The target was a Stork_head domain-containing protein from Cyclophyllidea, or possibly one domain of it.

Target sequence: MRLEEVIFQVICQVNMLEPTCSESRLYGHLANIYAEMQSHLPPRQSVYAAISALIKSGLIYYCGKSQQSHSELVVNDIEG

The binder was a nanobody, numbered here sequentially along its chain.

Starting sequence: QVQLQESGGGLVQAGGSLRLSCAASGRTSSISEVGWFRQAPGTEREFVAAIFWRSGRSYYADSVKGRFTISIDKAKNTVYLQMNSLKPEDTAVYYCAANARDDYGEPKNYWGQGTQVTVSS

In silico complex, binder last:
């Protein structure tokens, strides 16, 4: 599964329990997933690139009223 | 503000089927995703399945893949969980949950009160 797909699924699942998903929440879940696959966690650069791609495609967005809240990720339900 | 009401729980023999319903009311146009969690006594709440309100895309916990199907009837503002091939370990209170935006566009989580599912051996 592509890194973008893994990240998207994590954010979706977190958002079912919490309004937003912090980067630390995301990384915690990624660490568990990759450990379970007996694989190394992807580099931070790759994770940030995947997050940027998801935002650009409109699948997720940053939530917050201030710039300090930009690390809180939320799934966006887009109808095609 | 969204209200969620579950129904359809009950007692069923192992191998049987049940369909749960989650009726949404209030600001249903603000819902992003709706799903199901379950909790057995003495355990943590466990994710079961979820569906995106507008697109209809769905995803499942590994423990229920191939046995459970989540679906949505937008005209009735209702989400269904079809549970087939039920096992005693599926016994739990099933909760409907939603991620939706409030009046200010802020994401919020909403929960139903739960419906009991009991699977006898």
């Amino acid at each position: 599964m592509r890194l973008e797909e893994v990240i998207f699924q994590v954010i979706c699942q977190v958002n079912m329990l919490e309004p937003t998903c912090s980067e630390s929440r995301l990384y915690g879940h990624l660490a568990n997933i990759y450990a379970e696959m007996q694989s190394h966690l992807p580099p931070r650069q790759s994770v940030y690139a995947a997050i940027s791609a998801l935002i650009k495609s409109g699948l997720i967005y940053y939530c917050g009223k201030s710039q300090q809240s930009h690390s809180e990720l939320v799934v966006n339900d887009i109808e095609g | 503000q969204v209200q969620l009401q579950e129904s359809g729980g009950g007692l069923v023999q192992a191998g049987g089927s049940l369909r749960l319903s989650c009726a949404a009311s209030g600001r249903t146009s603000s819902i992003s995703e709706v799903g199901w969690f379950r909790q057995a006594p003495g355990t943590e709440r466990e994710f079961v399945a979820a569906i995106f309100w507008r697109s209809g895309r769905s995803y499942y916990a590994d423990s229920v893949k191939g046995r459970f199907t989540i679906s949505i009837d937008k005209a009735k503002n209702t989400v269904y969980l079809q549970m087939n091939s039920l096992k005693p370990e599926d016994t739990a209170v099933y909760y409907c949950a939603a991620n939706a935006r409030d009046d200010y566009g802020e994401p919020k989580n909403y929960w139903g009160q739960g419906t009991q599912v009991t699977v006898s051996s």

The site on the target comprised a helical stretch from Phe8 to Leu17, the loop after it, strand residues including Tyr61 and Val75, and a tail containing Asp77. All structures and changes in binding were computed, and none was confirmed by measurement. Each variant was built on, and compared with, the baseline, meaning the best design so far.

## Variant 1: position 108

Lys108Arg, in CDR3, gave a binder predicted to be about as effective as the starting design. Both positively charged side chains only grazed target Pro19, so the swap apparently had little to act on. The edit was not kept.

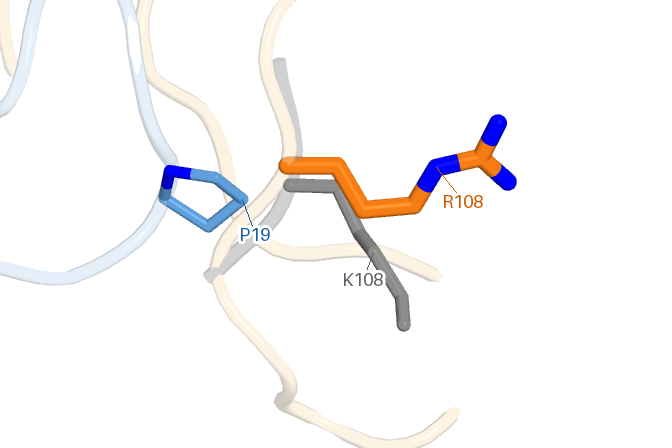
Lys108Arg beside target Pro19, with the old side chain gray, the new one orange and target residues blue, as in all close-ups. Throughout, dashed lines are the polar contacts of just the one model drawn; the description keeps to bonds found in a majority of the models.

## Variant 2: positions 101 and 107

The predicted outcome of Arg101Leu with Pro107Gly, both in CDR3, was a loss of binding. Arg101 had hydrogen-bonded to target Tyr61, and Pro107 had rested on target Pro19, Cys63 and Val74. Leucine cannot make that bond and glycine gives up the ring's packing and rigidity, but no reliable pose emerged to test either explanation.

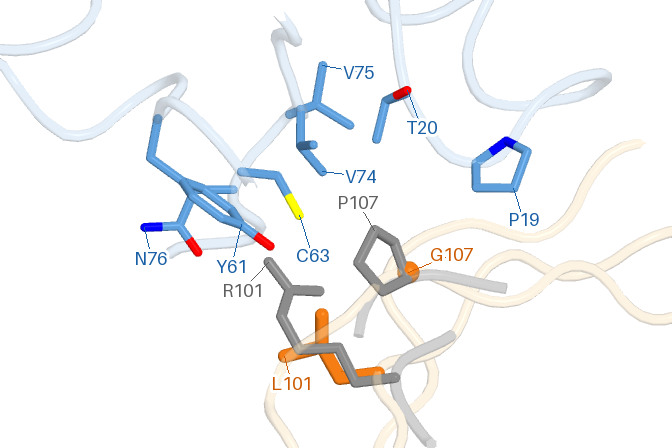
Arg101Leu and Pro107Gly laid onto the earlier pose, near target Pro19, Tyr61 and Val74.

## Variant 3: positions 32 and 101

Ser32Lys with Arg101Tyr looked like an upgrade in silico. In CDR1, Ser32 had only brushed the target, whereas the longer lysine hydrogen-bonded to the backbone of target Val75 and lay against Asp77, whose charge may have suited it. Tyr101 traded the bond to target Tyr61 for packing on Asp77.

Elsewhere, binder Asn109 gained a bond to the target's Met16 backbone, while binder Ala50 lost its packing on Met16, Phe52 its packing on Asp77, and Arg54 its backbone bond to Asp77. The pair became the baseline, with neither edit's share isolated.

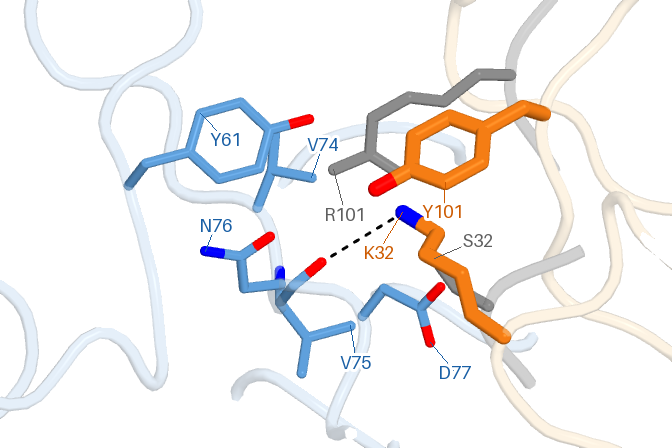
Ser32Lys and Arg101Tyr near target Tyr61, Val75 and Asp77.

## Variant 4: positions 32 and 101

With Lys32Ile and Tyr101Asn, predicted affinity decreased. Isoleucine's side chain could not bond to target Val75 and scarcely reached Asp77, while Asn101 made no lasting contact. Binder residues 52, 54 and 55 gained contacts with Asp77, apparently too little to compensate.

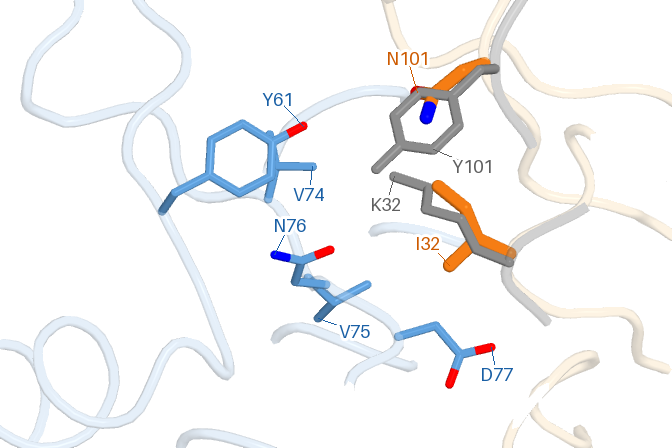
Lys32Ile and Tyr101Asn near target Val75 and Asp77.

## Variant 5: positions 32 and 55

The Lys32Arg and Ser55Thr variant was predicted to bind less avidly than the baseline. Lys32 had bonded to target Val75, and Ser55, in CDR2, had packed on target Ile78 and shared a backbone hydrogen bond with it. Both replacements were conservative but bulkier; the placement became uncertain, leaving the cause open.

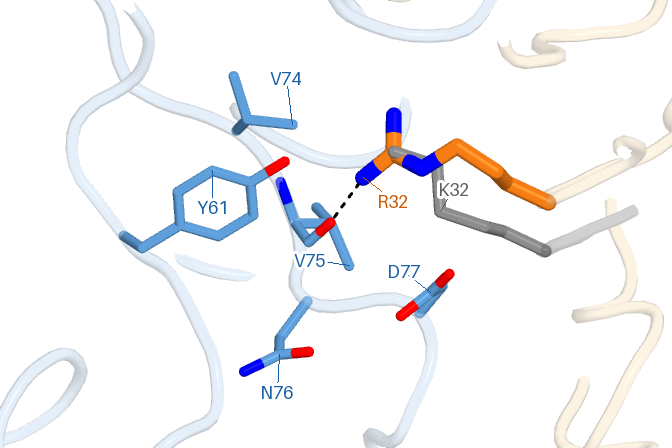
Lys32Arg near target Val75 and Asp77.

## Variant 6: positions 33 and 101

Taking on Glu33Arg and Tyr101Arg brought a large predicted loss of binding. Glu33, in CDR1, had packed on target Met16, and Tyr101 on target Asp77. A long, positive side chain may have fitted poorly beside the methionine, though there was no dependable pose to show it.

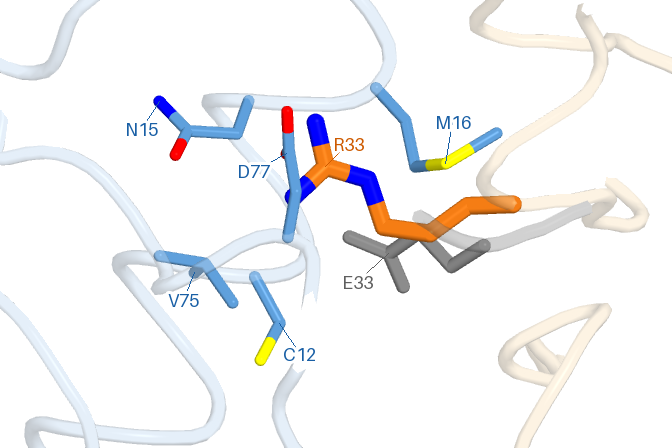
Glu33Arg near target Cys12, Asn15 and Met16.

## Variant 7: positions 101 and 107

Tyr101Arg with Pro107Phe made a much weaker predicted binder. The edits removed the tyrosine from target Asp77 and the proline from target Pro19 and Val74. The complex could not be placed with confidence; phenylalanine may have been too large, or the loop may have needed proline's constraint.

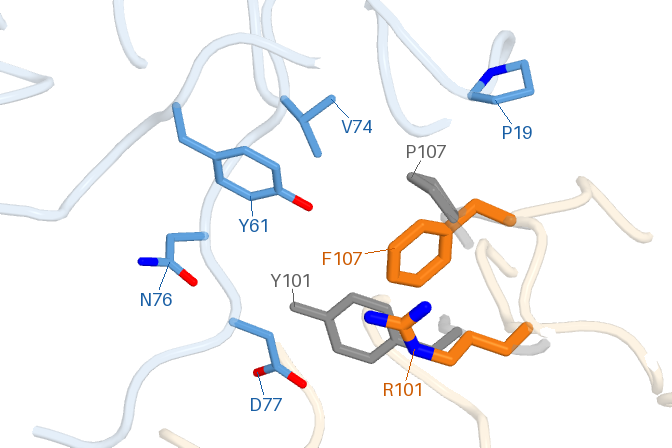
Tyr101Arg and Pro107Phe near target Pro19, Val74 and Asp77.

## Variant 8: positions 32 and 52

The computed outcome of Lys32Asn with Phe52Ser was a large loss of engagement. Phe52, in CDR2, had covered target Phe8, Cys12, Val75 and Ile78, a nonpolar patch that serine would probably leave bare. Asparagine also lacked the reach of Lys32 toward target Val75. No convincing pose remained.

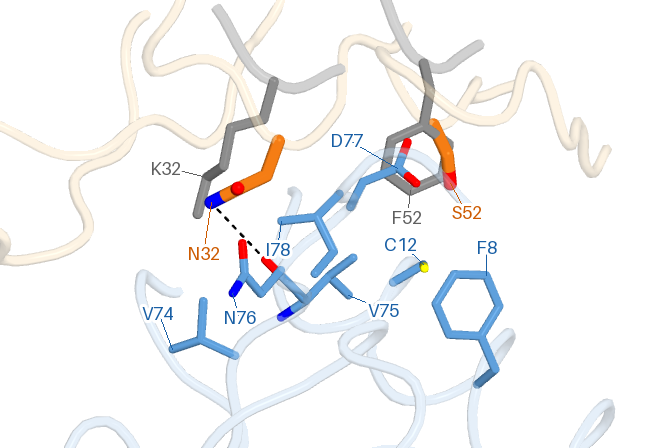
Lys32Asn and Phe52Ser near target Phe8, Cys12, Val75 and Ile78.

## Variant 9: positions 34 and 55

In silico, Val34Ile with Ser55Pro looked like an upgrade. CDR1 position 34 only skimmed target Met16 before and after. Pro55 gave up serine's backbone bond to target Ile78 but packed on both Ile78 and Glu79, and binder Glu33 gained packing on target Cys12. Proline may have steadied CDR2, although the edits were not separated. Both entered the baseline.

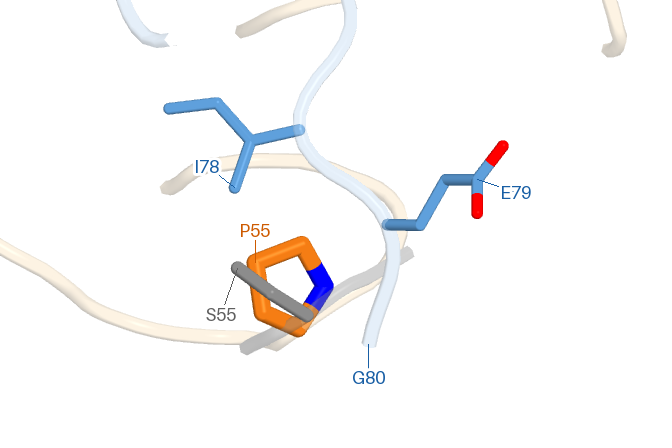
Ser55Pro beside target Ile78, Glu79 and Gly80.

## Variant 10: positions 33 and 99

With Glu33Val and Asn99Thr, predicted affinity fell sharply. Glu33 had lain on target Cys12 and Met16, and Asn99, in CDR3, had bonded to the backbone of target Asn15. The branched replacements may have lacked the reach for these contacts, but the pose was too uncertain to tell.

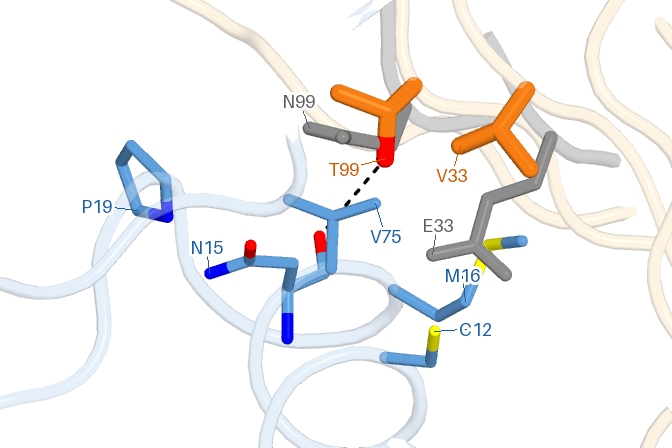
Glu33Val and Asn99Thr near target Cys12, Asn15 and Met16.

## Variant 11: positions 32 and 101

The Lys32Ser and Tyr101Arg variant was expected to bind far less avidly than the baseline. Neither restored starting residue held a steady contact, so their hold on target Val75 and Asp77 was gone. The pose shifted: binder Glu33 and Phe52 left target Cys12, and Phe52 also left Ile78, although binder Asn109 gained a bond to the Leu17 backbone. This supported the Lys32 and Tyr101 pair without separating them.

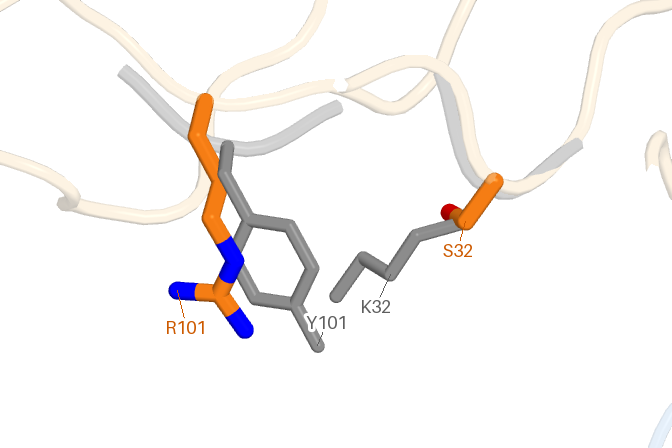
Lys32Ser and Tyr101Arg, with the old binder laid onto the new pose and no target residue close enough to draw.

## Variant 12: positions 54 and 109

Adopting Arg54Phe and Asn109Tyr resulted in a modelled loss of binding. Arg54, in CDR2, had formed a salt bridge with target Asp77, and Asn109, in CDR3, had bonded to the target backbone at Asn15, Met16 and Glu18. The nanobody settled differently, with Phe54 just brushing target Glu36 and Tyr109 bonding to the Gln13 backbone and packing on Leu17. These contacts seemed a poor exchange for the polar anchors.

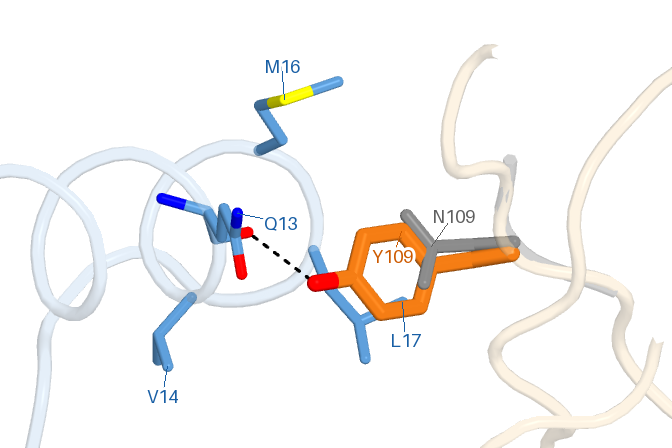
Asn109Tyr near target Gln13, Met16 and Leu17, with the old binder laid onto the new pose.

## Variant 13: positions 97 and 101

Ala97Phe with Tyr101Arg gave a much weaker predicted binder, with no trustworthy pose. Ala97, at the base of CDR3, had sat at the fringe of target Met16, where a ring may not have fitted. Tyr101's packing on target Asp77 was also removed. Every return to Arg101 had fared badly, but always alongside another edit.

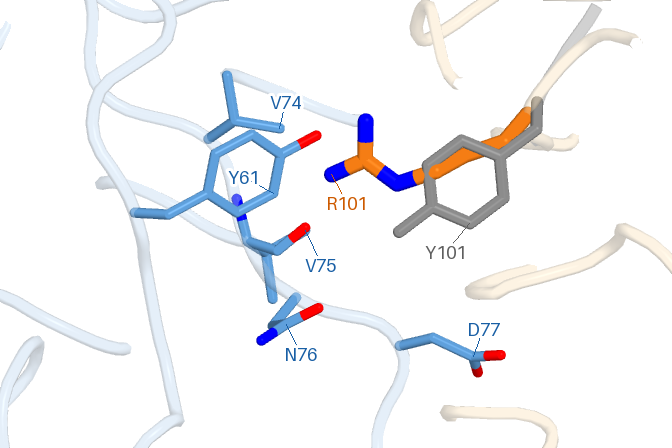
Tyr101Arg laid onto the earlier pose, near target Tyr61 and Asp77.

## Variant 14: position 109

The predicted outcome of Asn109Trp alone was a large loss of binding. The pose became unreliable, probably because a bulky indole could not reproduce the small amide's bonds to the target backbone at Asn15, Met16 and Glu18.

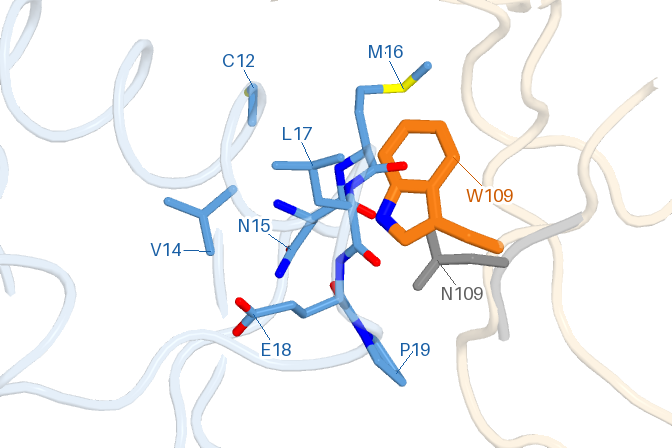
Asn109Trp laid onto the earlier pose, near target Asn15 through Pro19.

## Variant 15: position 33

Glu33Gln looked like a major upgrade in silico. Glutamine kept the packing on target Cys12 and Met16 and added a hydrogen bond to the Cys12 backbone. Its amide can donate to a carbonyl, unlike a charged carboxylate, and removing a charge from nonpolar surroundings probably helped too. Binder Asn109 exchanged its bond to target Glu18 for one to Leu17. The edit joined the baseline.

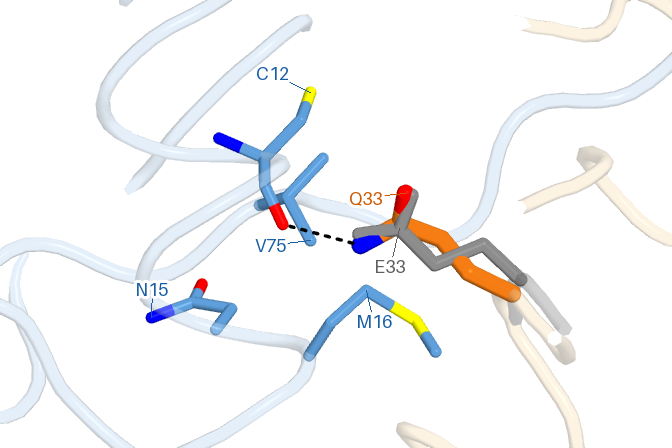
Glu33Gln near target Cys12, Asn15 and Met16.

## Variant 16: positions 34 and 35

With Ile34Leu and Gly35Tyr, expected affinity dropped steeply. Both CDR1 positions had only lightly touched target Met16. Tyrosine may have crowded the space that glycine left open, but no credible pose was available to check.

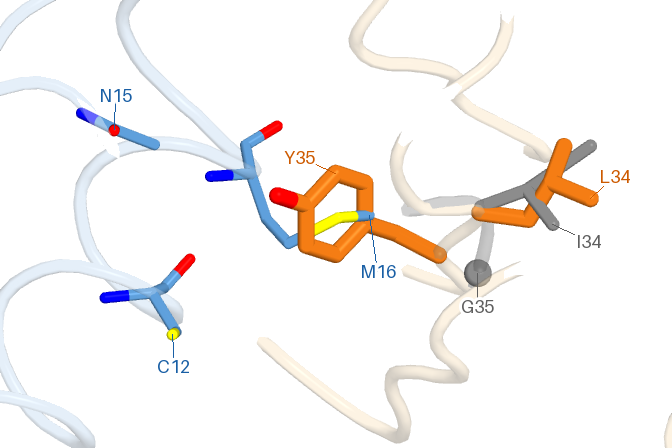
Ile34Leu and Gly35Tyr laid onto the earlier pose, near target Cys12, Asn15 and Met16.

## The final design

The best design was variant 15, carrying Ser32Lys, Glu33Gln, Val34Ile, Ser55Pro and Arg101Tyr. It was predicted to bind far better than the start, with a confidently modelled interface.

Final sequence: QVQLQESGGGLVQAGGSLRLSCAASGRTSSIKQIGWFRQAPGTEREFVAAIFWRPGRSYYADSVKGRFTISIDKAKNTVYLQMNSLKPEDTAVYYCAANAYDDYGEPKNYWGQGTQVTVSS

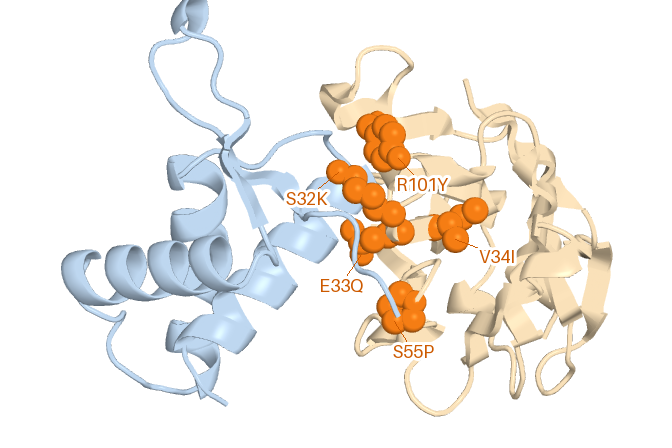
The whole final complex, with the target pale blue, the binder pale orange and side chains that differ from the start as orange spheres.

## What the target wants

The predictions favored neutral hydrogen-bonding side chains facing the target backbone from Cys12 to Leu17: binder Gln33, Tyr59, Asn99 and Asn109. Single edits gave the clearest evidence, supporting glutamine over glutamate at 33 and asparagine over tryptophan at 109.

Around these, the favored design supplied nonpolar cover, with binder Phe37, Ala50 and Trp111 at target Met16 and Leu17, Phe52 at Phe8, Cys12 and Ile78, and Pro107 at Pro19, Cys63 and Val74. Toward the target's acidic tail, it placed binder Lys32 at Val75 and Asp77, Arg54 in a salt bridge with Asp77, and Pro55 on Ile78. Tyr101 was favored together with Lys32, although it was not among the final contacts.

The predictions argued against a charge at binder position 33 and large rings at 109. More tentatively, since the edits came in pairs, they disfavored bulk at 35 and 97, a return to Arg101, and replacing Lys32, Phe52, Arg54, Asn99 or Pro107.